# Mutating a nanobody against a toluene tolerance protein

The starting design is a nanobody (VHH) whose CDR loops sit on a mostly helical surface of a toluene tolerance protein from Hyphomicrobiales. All structures and binding effects here are computed, not measured.

Target sequence: MRTWFNRSCLPAKAWAGMALAALVALSLVKAPADARPSSGKPADPAVAFMEQVARDLLAGARTQSPILLSNAVKRYGDVNYIGSYSLGTYRAKLSQADRPIYLNGMVRFIGRYAATQVPKYPVVKYELMSPSIQGGSGIMVDSKITLRDGSQYDVRWLLVKVGNTYRVRDAMVYGFWVTPFLKQLFETYIGEQGGDVKALVVVLNR

Starting nanobody: QVQLVESGGGLVQVGGSLRLSCVVSGSVFDFYSMGWYRQAPGKRREMVADINVFGITDYAGSVKGRFTISRDNAKKTSYLQMNNVKPEDTGVYYCRLESEKDYWGQGTQVTVSS

This is the structural model for those sequences.
Amino acid sequence: MRTWFNRSCLPAKAWAGMALAALVALSLVKAPADARPSSGKPADPAVAFMEQVARDLLAGARTQSPILLSNAVKRYGDVNYIGSYSLGTYRAKLSQADRPIYLNGMVRFIGRYAATQVPKYPVVKYELMSPSIQGGSGIMVDSKITLRDGSQYDVRWLLVKVGNTYRVRDAMVYGFWVTPFLKQLFETYIGEQGGDVKALVVVLNR
Amino acid sequence: QVQLVESGGGLVQVGGSLRLSCVVSGSVFDFYSMGWYRQAPGKRREMVADINVFGITDYAGSVKGRFTISRDNAKKTSYLQMNNVKPEDTGVYYCRLESEKDYWGQGTQVTVSS
């Protein structure tokens, strides 16, 4: 149970929602000295993958396009993992027939929600840090994003290797991973609907 | 249909407190950010406070530290707690359900008297 009674003393977990919005509010105002964002070939393949992700997210953010943002999530996201994790205790109750509908609905929800957040988080610059970091949970790429008002956010992207490429499994901002908040949102909604997982599938596809 | 109904507006003395409520009809409330906006006479509508789907809040500088936005997803309701009100807080307050197709309430008048 969360409470927001004291705005001036926000718990560190409160910033996780801003991280999800920041994922999709990446607007590429690349470093001012570089007119072409791909001029440096990163030595690190995971960083090169994240450059592709960043470019597609920026295109969607620049136009506030739910469709372009959803396509980026579908193309680059570890959608099967994120979708299954986010159902939490209700995962086993999702029918096989509803699974592709659920996953598509989740992707579309992320794109729609992200599009509504773009005006609040007008990104003017991002940097991807190299090299990537190998860890037990996967491969991490650190980034720094700068908003129009000069605010800066450090985002750590968790990648997993899938064949010869990568997928984005999660992002961390202010020490909080985003997918647990998505799980809490979905579980809370299903619980409010009496445990009816199909109600979640319906609302995600609106 | 999604409908938003504000309540709780009225007359309040400088330095006093007032709590606004916005009840949303519909099954989609949980998956949208909620905002409170205000419009003073002769002025443009401006953002006052925002709360996203995860419960994270943001405020206009003029109300930070005095106003608190919250949401109760079970009741499909957003609240704006207004403390230490000033004459500049006078205006019509609107709640907003932030979607691709924005939904707004009809507004509730807040008047701060000295």

Numbering is sequential along each chain, with no antibody scheme. In CDR1, binder F31 nestles among target F109, L185, F186, Y189, L200, V203 and L204. In CDR2, binder F54 lies against target L20, F181 and L185. Binder D50 (CDR2) and E98 (CDR3) form salt bridges with target K120.

Mutations are always in the binder. Each mutant is built on and compared with the baseline, the best design so far.

## F31W/D50G/F54L

The short version for F31W/D50G/F54L: much worse predicted binding. Glycine cannot keep D50's salt bridge to target K120, tryptophan may crowd the hydrophobic site around F31, and leucine offers less surface than F54. The mutant has no reliable pose, so these explanations are inferences from the old contacts.

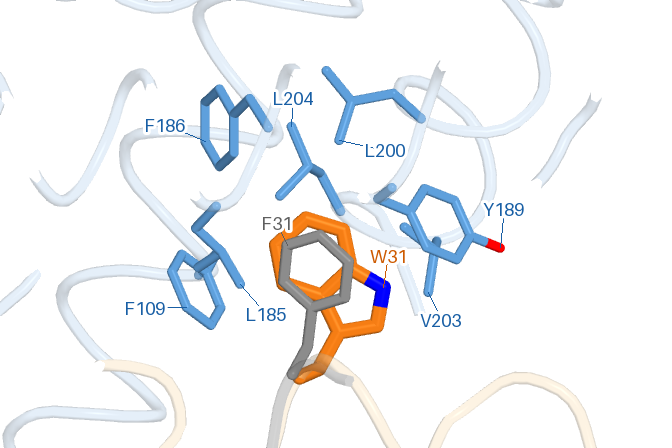
F31W overlaid on the baseline pose near target F109, Y189 and V203, with the old side chain gray, the new one orange and target residues blue. Dashes in these pictures mark polar contacts in a single prediction; only those that persist from model to model count as bonds in the text.

## V28T/F54L/G55N

With V28T/F54L/G55N, predicted binding deteriorates versus the baseline. Threonine adds polarity where V28 meets target V203 and R206, and position 54 loses its ring. G55 has no stable contact to lose. The new placement is uncertain, and no single mutation can be blamed.

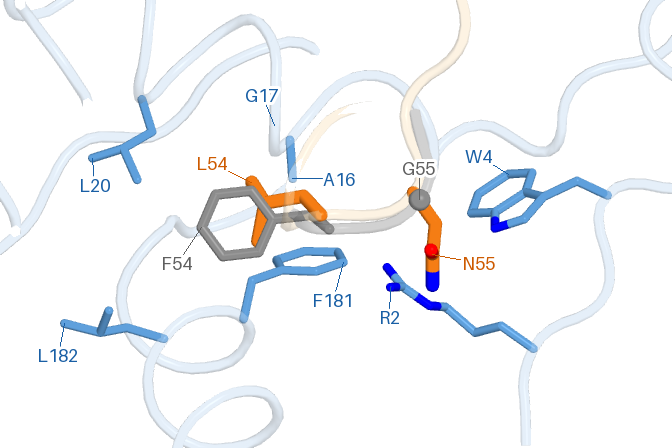
F54L and G55N overlaid on the baseline pose near target G17, L20 and F181.

## D30Y/F31L/S33T

Summary for D30Y/F31L/S33T: a large predicted setback. D30 rests on target Y189 near the like-charged E192, so removing its charge could ease repulsion. Any such benefit appears outweighed, perhaps by shrinking F31, though there is no dependable pose to inspect.

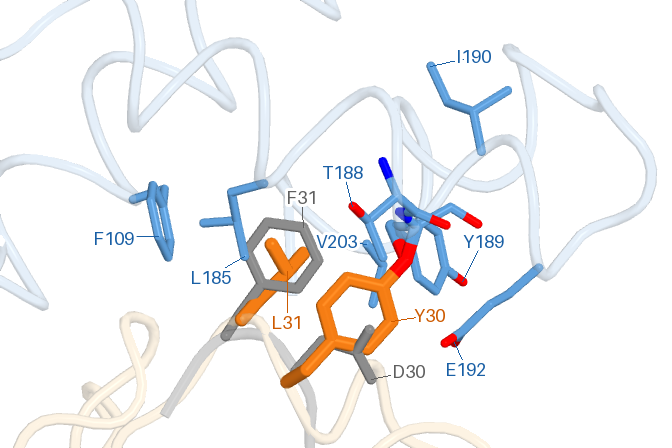
F31L and D30Y beside target F109, L185, Y189 and E192.

## I51F/F54L/S99D

The short version for I51F/F54L/S99D: binding is expected to be much worse. I51 makes no lasting target contact, and S99 only grazes target T116. The mutant cannot be placed reliably; losing the F54 ring or distorting CDR2 with a bulkier residue 51 could contribute.

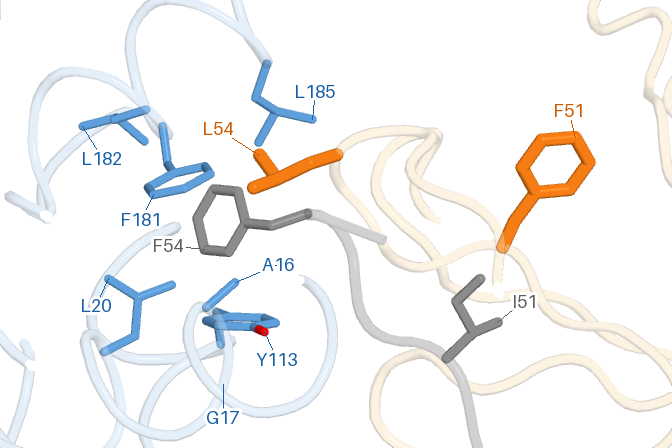
F54L and I51F with target L20, Y113, F181 and L185.

## D30N/S33L/I51P

With D30N/S33L/I51P, modelled binding deteriorates sharply, and no clear pose emerges. Leucine puts a greasy group where S33 brushes target Y113, Q117 and K120, a largely polar patch. Proline may also disturb the backbone leading into CDR2.

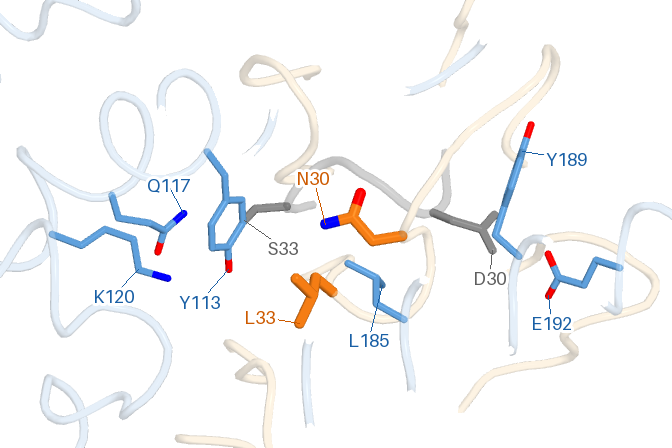
D30N and S33L with target Y113, Q117, K120 and E192.

## S33R

Summary for S33R: a large computed setback. Although the pose is unresolved, this lone mutation shows that a lightly touching position can matter. A long, positive arginine probably suits neither the available space nor the charge of target K120.

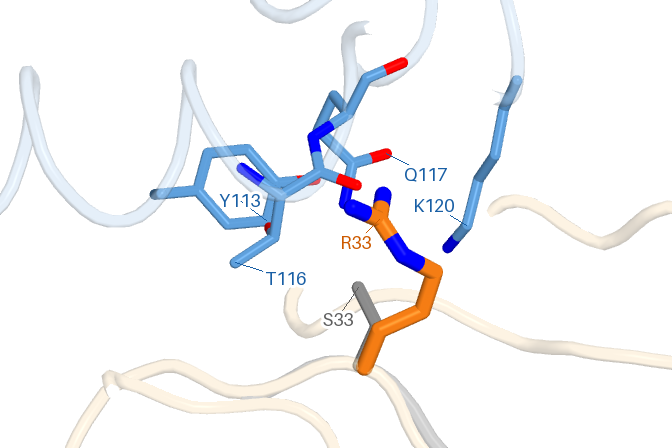
S33R overlaid on the baseline pose near target Y113, T116, Q117 and K120.

## D50I/N52P/E100P

The short version for D50I/N52P/E100P: far weaker predicted binding, with no trustworthy pose. Isoleucine removes an acid paired with target K120. The prolines replace N52, which skims target G17 and Y113, and E100, which leans on target P66 and R112, and may reshape both loops.

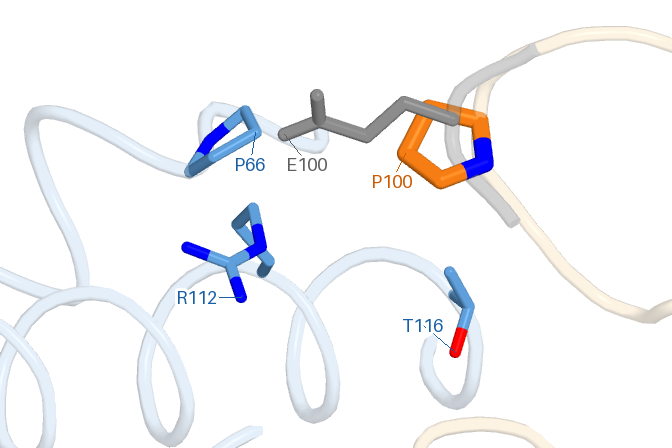
E100P overlaid on the baseline pose near target P66, R112 and T116.

## S27T

With S27T, predicted binding improves over the baseline. Neither serine nor threonine at this CDR1 position holds a target contact, but the pose shifts and neighbouring V28 gains packing against target Y189. The added methyl group may act indirectly, through loop shape. S27T is carried forward.

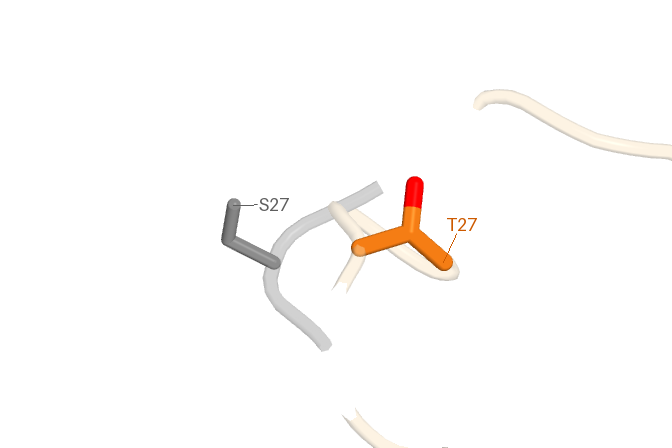
S27T, with the old binder overlaid on the new pose and no target residue close enough to draw.

## V28W/N52R/T57R

Summary for V28W/N52R/T57R: a major predicted setback, leaving the placement uncertain. Tryptophan may be too large for the spot V28 occupies against target Y189 and V203. The arginines add bulk and positive charge at CDR2 positions with little or no previous contact.

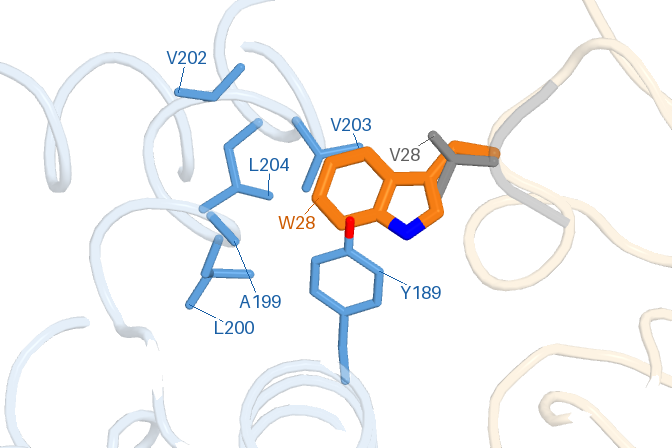
V28W overlaid on the baseline pose near target Y189, L200 and V203.

## S33Y/F54Y/T57H

The short version for S33Y/F54Y/T57H: much poorer computed binding. F54 now contacts target F181, L182 and L185, nonpolar surroundings that may not accommodate a hydroxyl. Tyrosine at binder position 33 may also crowd target Y113. Without a settled pose, both ideas stay tentative.

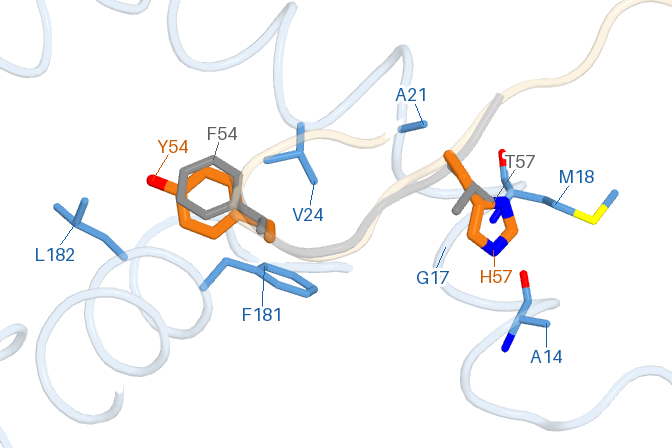
F54Y and T57H overlaid on the baseline pose near target G17, F181 and L182.

## F31W/F54Y/I56T

With F31W/F54Y/I56T, predicted binding falls far below the baseline, and no convincing pose appears. Both phenylalanines become larger and more polar, while threonine replaces an isoleucine resting on target F181. Together they plausibly spoil the hydrophobic fit.

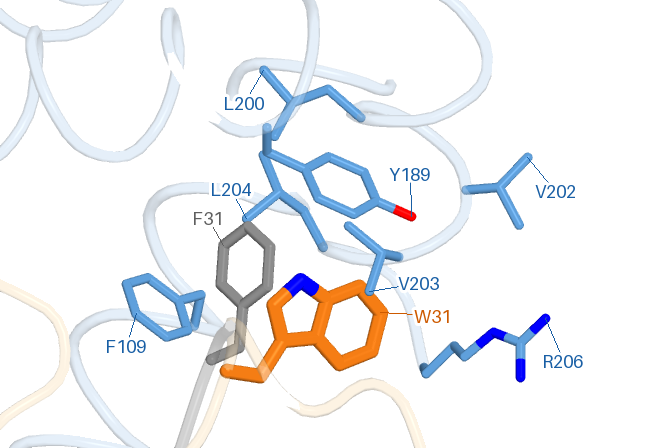
F31W overlaid on the baseline pose near target F109, Y189, L200 and V203.

## I56G/Y59I/E100Q

Summary for I56G/Y59I/E100Q: a predicted improvement. Position 56 trades packing on target F181 for a light touch on target K13 and A14, while binder F54 gains contact with target G17. Q100 settles against target P66, which E100 only grazes in the baseline. Position 59 stays out of steady contact.

Removing a side chain may let CDR2 sit closer, but the individual contributions cannot be separated. All three mutations join the baseline.

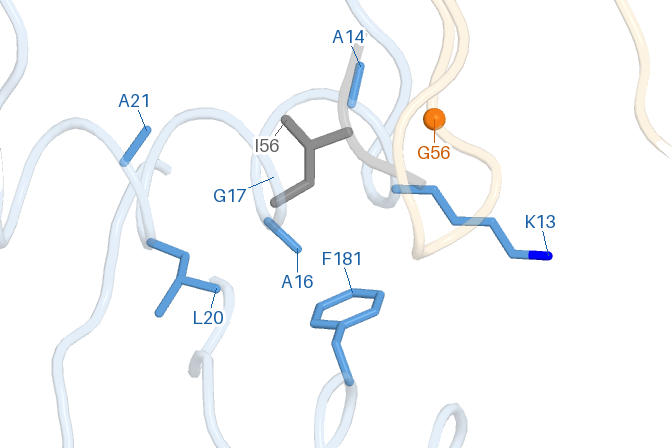
I56G with target K13, A14, G17 and F181.

## S33N

The short version for S33N: much worse modelled binding. In the current baseline, S33 hydrogen-bonds to target Y113. Asparagine keeps that bond and adds packing on the same residue, while the pose shifts. These contacts do not explain the loss.

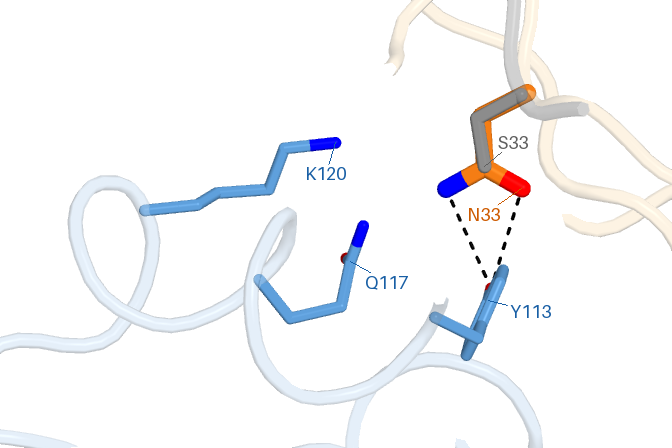
S33N with target Y113, Q117 and K120.

## S33D/G55Q/S99T

With S33D/G55Q/S99T, computed binding improves over the baseline. D33 packs against target Y113, hydrogen-bonds to it and to target Q117, and forms a salt bridge with target K120. Q55 makes fuller contact with target K13, T99 still just skims target T116, and binder F31 regains target L204.

Aspartate resembles asparagine in size, so its charge is an appealing explanation, although the accompanying mutations may contribute too. This mutant becomes the baseline.

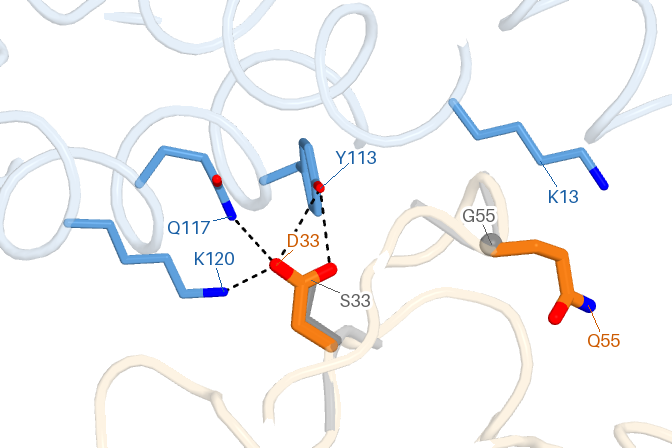
S33D and G55Q with target K13, Y113, Q117 and K120.

## D33A/N52F/F54L

Summary for D33A/N52F/F54L: a severe predicted setback, with no reliable placement. Alanine cannot sustain D33's polar network. Phenylalanine replaces N52, which by now hydrogen-bonds to the backbone of target K13. Leucine probably fills less of the space F54 occupies among target A16, G17, L20, F181 and L185.

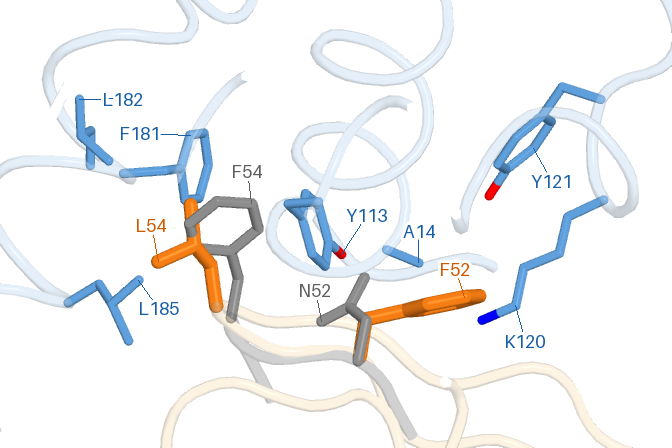
F54L and N52F overlaid on the baseline pose near target A14, Y113, F181 and L185.

## T99V

The short version for T99V: weaker predicted binding. Valine swaps threonine's hydroxyl for a methyl group, and both residues only brush target T116. The contacts offer no explanation, though the hydroxyl may help CDR3 keep its shape or stay solvated.

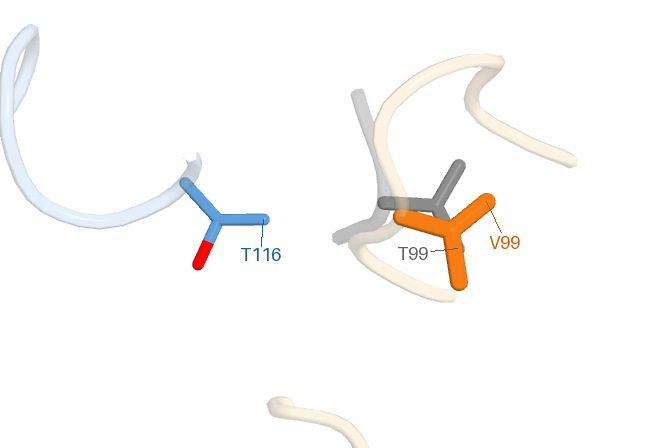
T99V beside target T116.

## F31L/Y32M/T99S

With F31L/Y32M/T99S, predicted binding deteriorates versus the baseline. L31 retains target F109, L185 and V203 but no longer reaches Y189, L200 or L204, and binder N52 loses its hydrogen bond to target K13. Contacts at binder positions 32 and 99 are unchanged. An underfilled hydrophobic site is a plausible cause, but F31L is not tested alone.

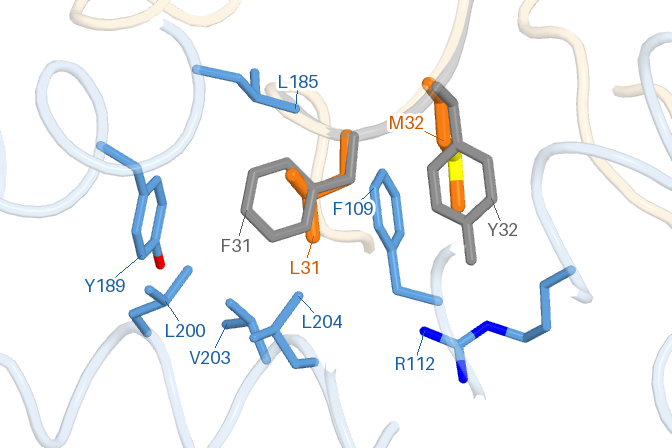
F31L and Y32M with target F109, L185, Y189, L200 and L204.

## What this target wants from a binder

The best design carries S27T/S33D/G55Q/I56G/Y59I/S99T/E100Q. It is predicted to bind far better than the start, and its interface is modelled with confidence.

Final nanobody: QVQLVESGGGLVQVGGSLRLSCVVSGTVFDFYDMGWYRQAPGKRREMVADINVFQGTDIAGSVKGRFTISRDNAKKTSYLQMNNVKPEDTGVYYCRLETQKDYWGQGTQVTVSS

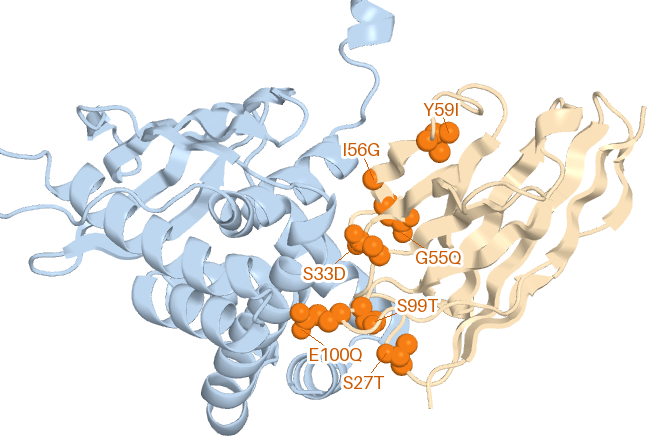
The final complex, with the target pale blue, the binder pale orange and side chains that differ from the start as orange spheres.

The predictions favor phenylalanine at binder positions 31 and 54, the first among target F109, Y189 and L200, the second against target L20 and F181. Every mutant replacing either fares worse, though always with other mutations present. Binder V28 and V53 add compact hydrophobic packing nearby.

They also favor acids around target K120, supplied by binder D33, D50 and E98. Position 33 appears especially selective: serine is tolerated and aspartate belongs to an improved mutant, whereas arginine or asparagine alone is strongly disfavored.

Elsewhere, the favored design has N52 and Q55 against target K13, Q100 against target P66, glycine at 56, and threonine at 27 and 99. The predictions argue against valine at 99 and, less directly, against prolines in CDR2 or CDR3 and bulky side chains at 28, 33 or 52.